The target was a DUF1659 domain-containing protein from Desulfitobacteriaceae, and the sequence used may represent a single domain of it: MTVVSIPLATEMIVRYQTGMVNGSPVIRQKSITGLKADVTDTDLYEVAVALFDLLDYPLISVTRNNRYDLIEE

Its binding site combined a largely hydrophobic helical surface with neighbouring strands and loops bearing several basic side chains. The starting binder, which served as the first reference, was an antibody Fv: VH: QVQLQQSGPRLVRPSQTLSLTCAISGDSVGKRFLIWSWIRQSPSRGLEWLGRTMSIIHWSNDYAVSVKSRITVNPDTSRNQFTLQLNSVTPEDTALYYCAREDLSELIEAFDYWGQGTLVTVSS VL: QSALTQPASVSGSPGQSITISCTGTSSDIGDIDYVSWYQQHPDKAPKVLLYDVSERISGVSSRFSGSKSGNTASLTISGLQAEDQADYHCSSDTSYNTWVFGGGTKLTVL

Modelled complex:
């Protein structure tokens, strides 16, 4: 039996701060889809940084989610 | 103010290529984080997304599975426009065609600006 | 066949609230928070009302609200007005870098 993995689109999850409530940061999360499966971690991180520089929110974290279909040949 | 102005032929014969143009004013087609799509509408199928072009890292495209073998969407930064080519059309491609924009820089995944629509009939 | 299922028509009287459903798979709706809603009057291009399930586009009335439960997203229009009579479309940006649309719902204001 031969199984191959087919990479699908890459999703990145960004967490960012939008404010403060009672001295605690308000953290929101957004998933950004549509990135190609072969995007490098460096380019993906640069996209997040560039996007949040435009939005003027502190970027807290960037998480990469890769998805694969597993199929039998 | 952002406007999307469509142009192209309204009648195309079966087996030919449907070509449409969407000219942009009030913004630049090559601006980072803008995403440019083609969407069509017919009474039998409703709204149907066809594909997009975008410059996030470099120019890249995504296409709907149903048309992926026949479709090309191209940006033209020198004329500030983007185009649709749909090859080998049949009468089932008869529809009202729209171009539309997404603006990822606002964290909005939705089509915020639409062209006026171009009714394309595929008939002999 | 649309990937997302909407009722073909709904109706309501001025001042009432109505809800339009949009049902898909887990990959199209249940696991995805990129649902958007569009209003379309006759002979006009669609106009976005909501994105990310429940977020209103700037300038859209607070009478329009959105929610999602399981594999069903919902658009609720409160305080119905005559100008709300239109077609309404849901859409989702799926994990396969594609958008899918519902079949549309004709709202009649009685």
């Amino acid at each position: 039996m031969t199984v191959v993995s087919i990479p699908l689109a890459t999703e990145m999850i960004v967490r960012y701060q939008t404010g403060m409530v009672n001295g605690s940061p308000v953290i929101r999360q957004k998933s950004i889809t549509g990135l190609k499966a072969d995007v490098t971690d460096t380019d993906l991180y640069e996209v997040a940084v560039a996007l949040f520089d435009l939005l003027d929110y502190p970027l807290i974290s960037v998480t990469r989610n890769n998805r694969y279909d597993l199929i039998e040949e | 103010q952002v406007q999307l102005q469509q142009s192209g032929p309204r009648l195309v014969r079966p087996s030919q290529t449907l070509s449409l143009t969407c000219a942009i004013s009030g913004d630049s087609v090559g601006k980072r984080f803008l995403i440019w799509s083609w969407i069509r509408q017919s009474p039998s199928r409703g709204l149907e997304w066809l594909g997009r072009t975008m410059s996030i890292i470099h120019w890249s495209n995504d296409y709907a599975v149903s048309v992926k073998s026949r479709i090309t969407v191209n940006p033209d930064t020198s004329r500030n426009q983007f185009t649709l080519q749909l090859n080998s059309v049949t009468p089932e491609d008869t529809a009202l065609y729209y171009c539309a924009r997404e603006d990822l820089s606002e964290l909005i995944e939705a089509f915020d600006y639409w062209g006026q629509g171009t009714l394309v009939t595929v008939s002999s | 066949q649309s990937a997302l299922t909407q009722p073909a028509s709904v109706s309501g009287s001025p001042g009432q609230s109505i809800t339009i459903s949009c049902t898909g798979t887990s990959s199209d709706i249940g696991d995805i928070d990129y649902v958007s809603w569009y209003q379309q009057h006759p002979d006009k291009a669609p106009k976005v009302l909501l994105y990310d399930v429940s977020e209103r586009i700037s300038g859209v009335s607070s009478r329009f609200s959105g929610s999602k439960s399981g594999n069903t997203a919902s658009l609720t229009i409160s305080g119905l007005q005559a100008e709300d009579q239109a077609d309404y479309h849901c859409s989702s940006d799926t994990s396969y870098n594609t958008w899918v649309f519902g079949g549309g719902t004709k709202l009649t204001v009685l």

Residues were numbered sequentially along each chain. The heavy chain covered the target's helical surface around V47, L51 and L55, while the light chain lay against the strands and loops around target L8, K30, T33 and R67. All structures and binding effects, however plausible, were computed rather than measured.

In predicted binding, the light-chain S95V variant was improved. This CDR-L3 serine had formed a hydrogen bond with target R67. Valine instead rested against the arginine, and its backbone hydrogen-bonded to that of target A9. Salt bridges also appeared from heavy-chain E109 to target K30 and from light-chain D31 to target R67. Valine's preference for an extended backbone may have helped the loop pair with the target strand. This variant became the reference.

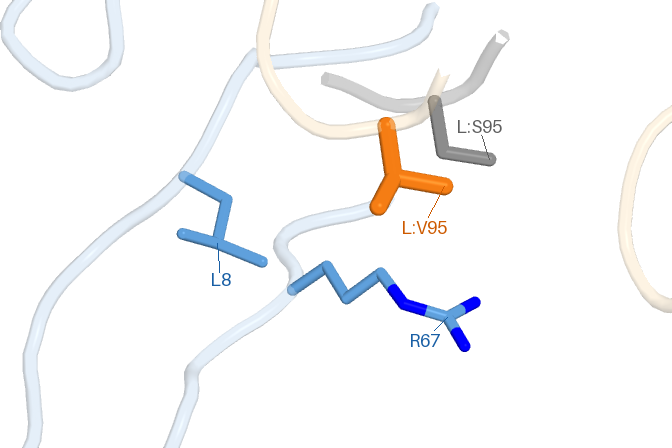
Light-chain S95V beside target L8 and R67, with the old side chain in gray, the new in orange and target residues in blue. In every panel, a dashed line is a polar contact in that particular model; only those that persist from model to model count as bonds in the text.

Computed affinity after light-chain D52P stood below that of the reference. The CDR-L2 aspartate had formed a salt bridge with target K30, whereas proline made no lasting contact, and heavy-chain L107 lost touch with target L51. Removing the charge probably contributed, although proline may also have distorted the loop. Aspartate was retained.

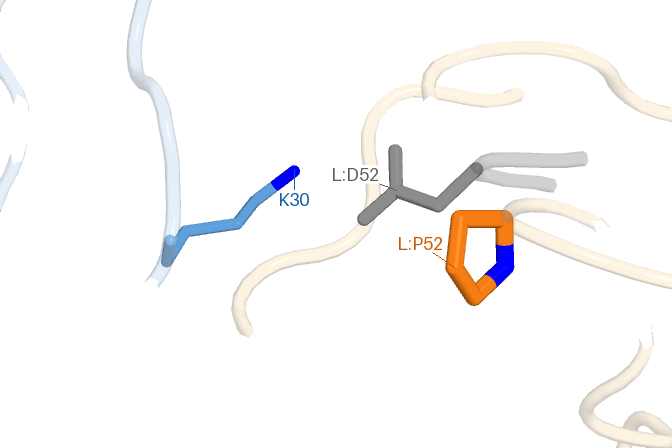
Light-chain D52P beside target K30.

Heavy-chain S105L + light-chain D93Y tended to leave predicted binding alone. Both original residues had only grazed the target. The new CDR-H3 leucine leaned on target L54, while the CDR-L3 tyrosine lay against target T33 and hydrogen-bonded to the G34 backbone. However, heavy-chain L104 and L107 lost their packing against target I32 and L51, respectively. Gains and losses may have cancelled, and neither replacement was kept.

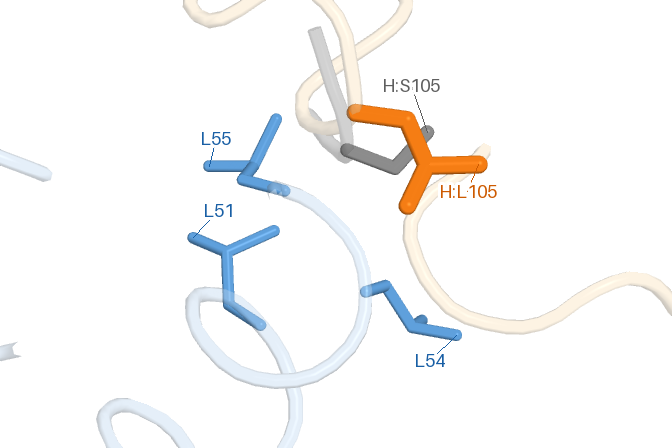
Heavy-chain S105L beside target L51, L54 and L55.

The binding prediction for heavy-chain F33I + light-chain Y96N was a large loss. The CDR-H1 phenylalanine had covered target A50, L51 and L54, and the CDR-L3 tyrosine had touched target L8 and hydrogen-bonded to D69. The variant could not be placed reliably on the target, so its contacts were unknown. Removing aromatic rings from separate parts of the interface was plausibly costly, but neither replacement could be blamed alone. The reference stood.

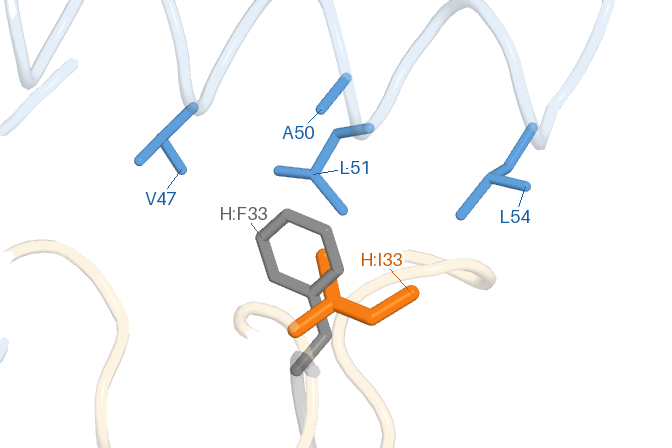
Heavy-chain F33I with target V47, A50, L51 and L54.

In modelled binding, the heavy-chain I57H variant was essentially unchanged. The CDR-H2 isoleucine had rested on target D43 and V47. Histidine gave up V47 but stayed against D43 and added a hydrogen bond to it, apparently an even trade where polar and nonpolar surfaces met. Isoleucine remained.

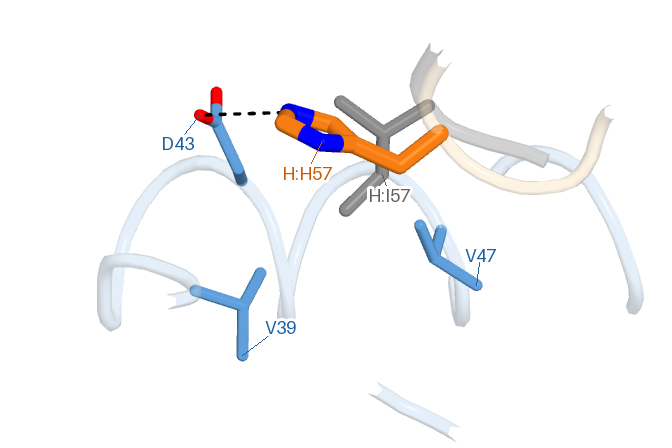
Heavy-chain I57H beside target V39, D43 and V47.

Expected affinity after light-chain Y34L + D93Y stood above that of the reference. In CDR-L1, leucine kept the old tyrosine's contact with target T33 but lost its packing on S31 and its hydrogen bond to E11. Light-chain Y93 settled against target T33, which aspartate had merely brushed. Heavy-chain M54 now met target G34, and heavy-chain E109 hydrogen-bonded to T33. Shrinking one side chain while enlarging the other may have improved the fit around this target loop, though their contributions were not separated. Both replacements entered the reference.

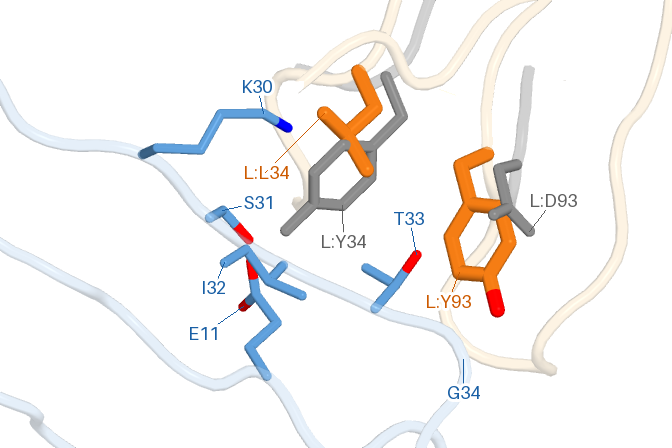
Light-chain Y34L + D93Y with target E11 and the stretch from K30 to G34.

Heavy-chain L107I tended to worsen predicted binding. From CDR-H3, leucine had reached target Y16, K30, L51, F52 and L55, spanning strand and helix. Isoleucine retained only K30 and L55, and heavy-chain L104 parted from target I32. Since these side chains share their size and hydrophobic character, the position of the branch probably mattered. Leucine was retained.

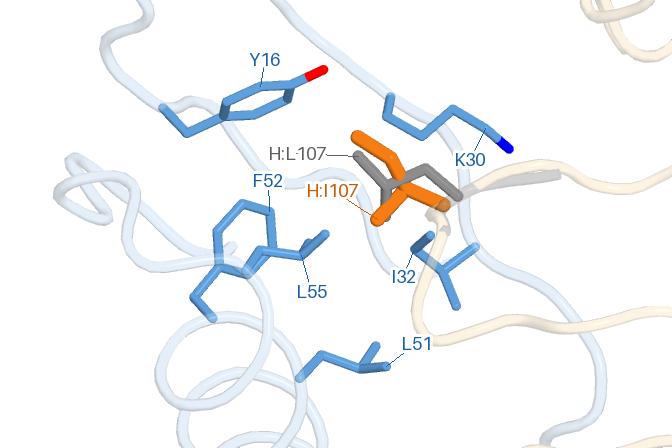
Heavy-chain L107I among target Y16, K30, I32, L51, F52 and L55.

For heavy-chain F33L, the computed effect on binding was a loss. Phenylalanine had spanned target A50, L51 and L54, whereas leucine reached only L51. Hydrophobicity alone seemed insufficient on this helical surface, which apparently suited a broad ring, a reading consistent with the earlier variant containing F33I. Phenylalanine stayed.

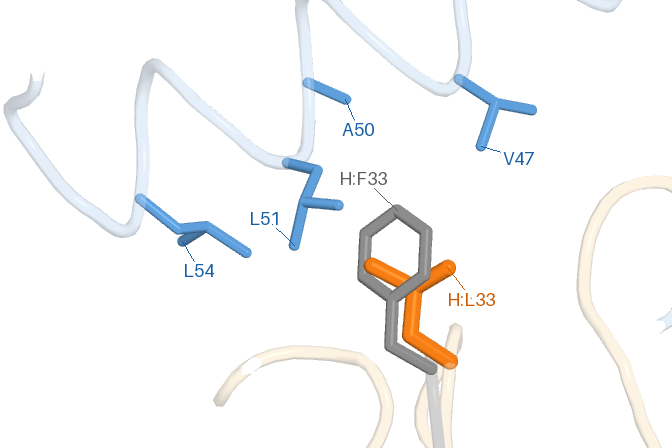
Heavy-chain F33L beside target V47, A50, L51 and L54.

The heavy-chain R32K + light-chain D31A variant was about unchanged in predicted binding. Lysine did not maintain the arginine's salt bridge to target E46, and alanine only skimmed target R67, with which aspartate had paired. These bridges may have offered little net benefit, as often happens when charges must give up water to meet. The reference was kept.

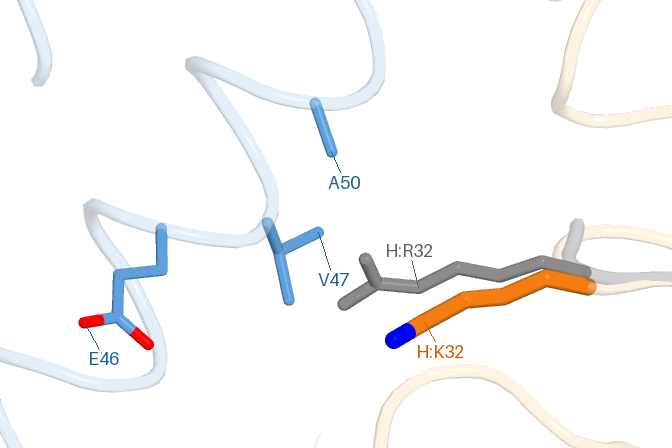
Heavy-chain R32K beside target E46, V47 and A50.

Modelled affinity after heavy-chain N61S + S105G stood roughly level with that of the reference. At heavy-chain position 61, serine lost the backbone hydrogen bond that had linked asparagine with target K36. At position 105, glycine remained at the fringe of target L51 and L55, much like the serine before it. Neither original side chain appeared essential, and the pair was not carried forward.

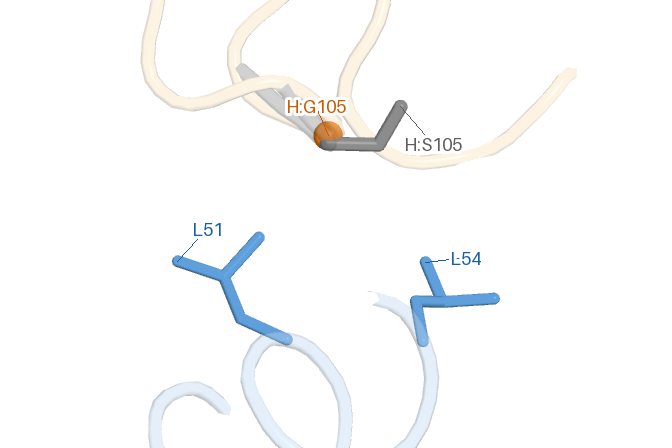
Heavy-chain S105G near target L51 and L54.

Light-chain D31Y tended to improve predicted binding. Aspartate had lain against target R67 in a salt bridge, whereas tyrosine rested on target A9. Around target T33, heavy-chain E109 gained packing and light-chain L34 lost it. Because the variant containing D31A had shed the same bridge with little effect, the benefit probably came from the ring covering the strand. This variant became the reference.

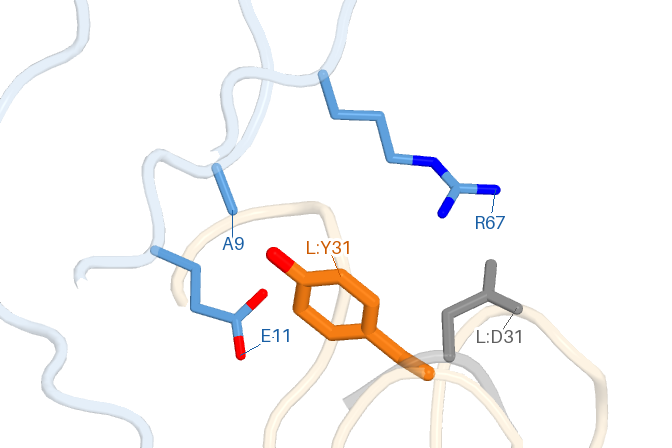
Light-chain D31Y beside target A9, E11 and R67.

The binding prediction for light-chain Y31R was a loss. Arginine abandoned target A9 and lay against target R67, bringing positive charges together. Light-chain L34 regained target T33, but light-chain I32 lost target E11. Repulsion and the missing ring were both plausible causes, and tyrosine was retained.

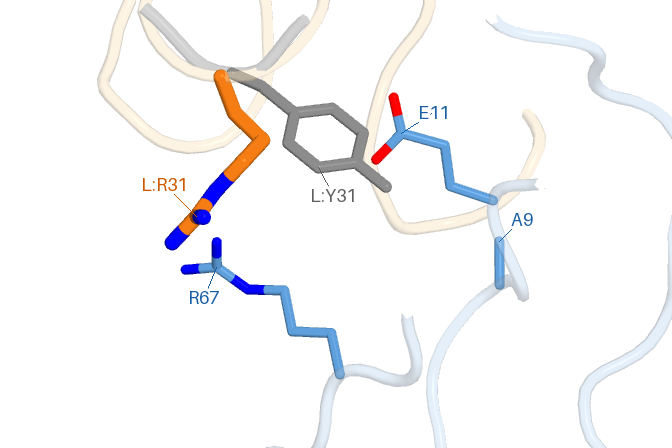
Light-chain Y31R beside target A9, E11 and R67.

In computed binding, the heavy-chain L107Y + E109G variant was severely impaired. Leucine had nestled among target Y16, K30, L51, F52 and L55, while glutamate had formed a salt bridge with K30 and hydrogen bonds with the backbone and side chain of T33. Neither new residue held a stable contact, and heavy-chain L104 lost target I32. Tyrosine was perhaps too bulky, and glycine lacked the carboxylate, but their shares of the damage were unresolved. Both were discarded.

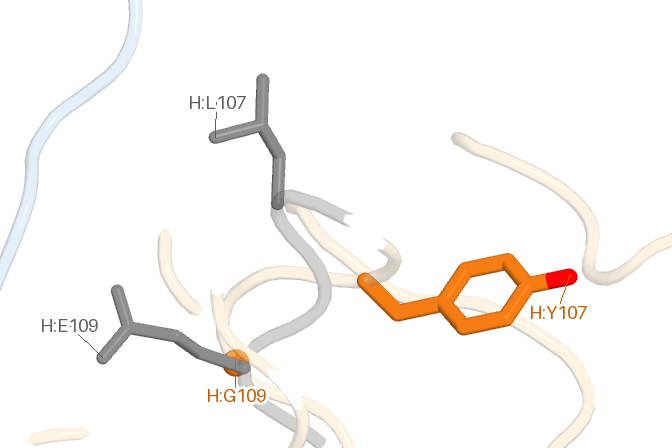
Heavy-chain L107Y + E109G, with the old binder laid onto the new pose and no target residue near enough to draw.

Predicted affinity after heavy-chain S55T stood about level with that of the reference. Neither serine nor threonine engaged the target consistently from this CDR-H2 position, so the added methyl group presumably had nothing to meet. Serine remained.

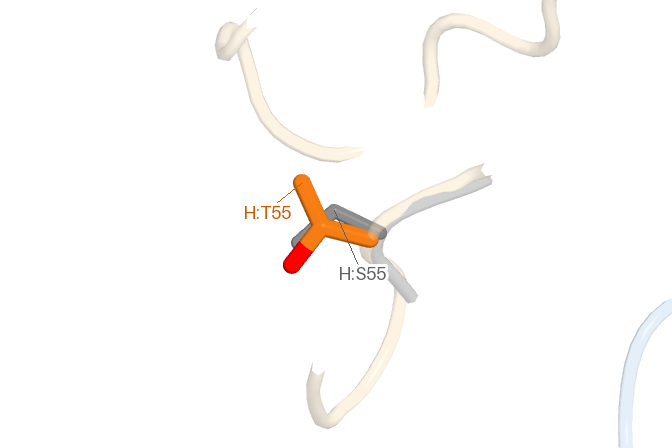
Heavy-chain S55T, with no target residue near enough to draw.

Heavy-chain H58R + light-chain V95I tended to leave modelled binding alone. Neither histidine nor arginine made a persistent contact. Isoleucine reproduced valine's packing against target L8 and R67 and its backbone hydrogen bond with A9, suggesting that either beta-branched side chain suited the strand. The reference was retained.

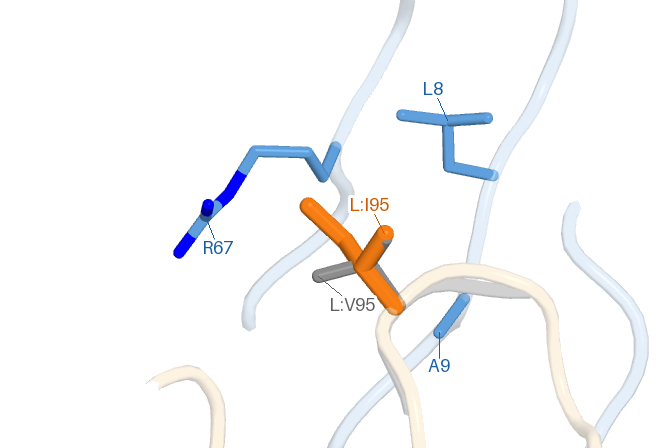
Light-chain V95I beside target L8, A9 and R67.

The best design overall carried light-chain D31Y + Y34L + D93Y + S95V with an unaltered heavy chain. Its interface was modelled with confidence, and it was predicted to bind far better than the starting antibody: VH: QVQLQQSGPRLVRPSQTLSLTCAISGDSVGKRFLIWSWIRQSPSRGLEWLGRTMSIIHWSNDYAVSVKSRITVNPDTSRNQFTLQLNSVTPEDTALYYCAREDLSELIEAFDYWGQGTLVTVSS VL: QSALTQPASVSGSPGQSITISCTGTSSDIGYIDLVSWYQQHPDKAPKVLLYDVSERISGVSSRFSGSKSGNTASLTISGLQAEDQADYHCSSYTVYNTWVFGGGTKLTVL

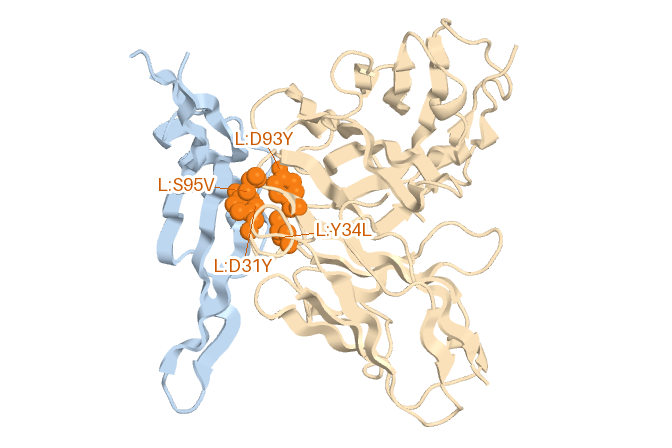
The final complex, with the target in pale blue, the binder in pale orange and side chains differing from the start as orange spheres.

Taken together, the predictions favored closely fitted hydrophobic side chains on the target's helical surface: phenylalanine at heavy-chain 33 across target A50, L51 and L54, and leucine at heavy-chain 107 between helix and strand. They also favored acidic partners for target K30, namely light-chain D52 and probably heavy-chain E109. Along the strands and loop, they preferred tyrosine at light-chain 31 over target A9, a beta-branched hydrophobic residue at light-chain 95, and the combination of light-chain L34 and Y93 near target T33.

Heavy-chain positions 32, 55, 57, 58, 61 and 105 appeared tolerant of the replacements tried, although most were varied only in pairs. The predictions disfavored a smaller aliphatic residue at heavy-chain 33, altered branching or possibly extra bulk at heavy-chain 107, proline in place of light-chain D52, and a positive charge at light-chain 31 beside target R67.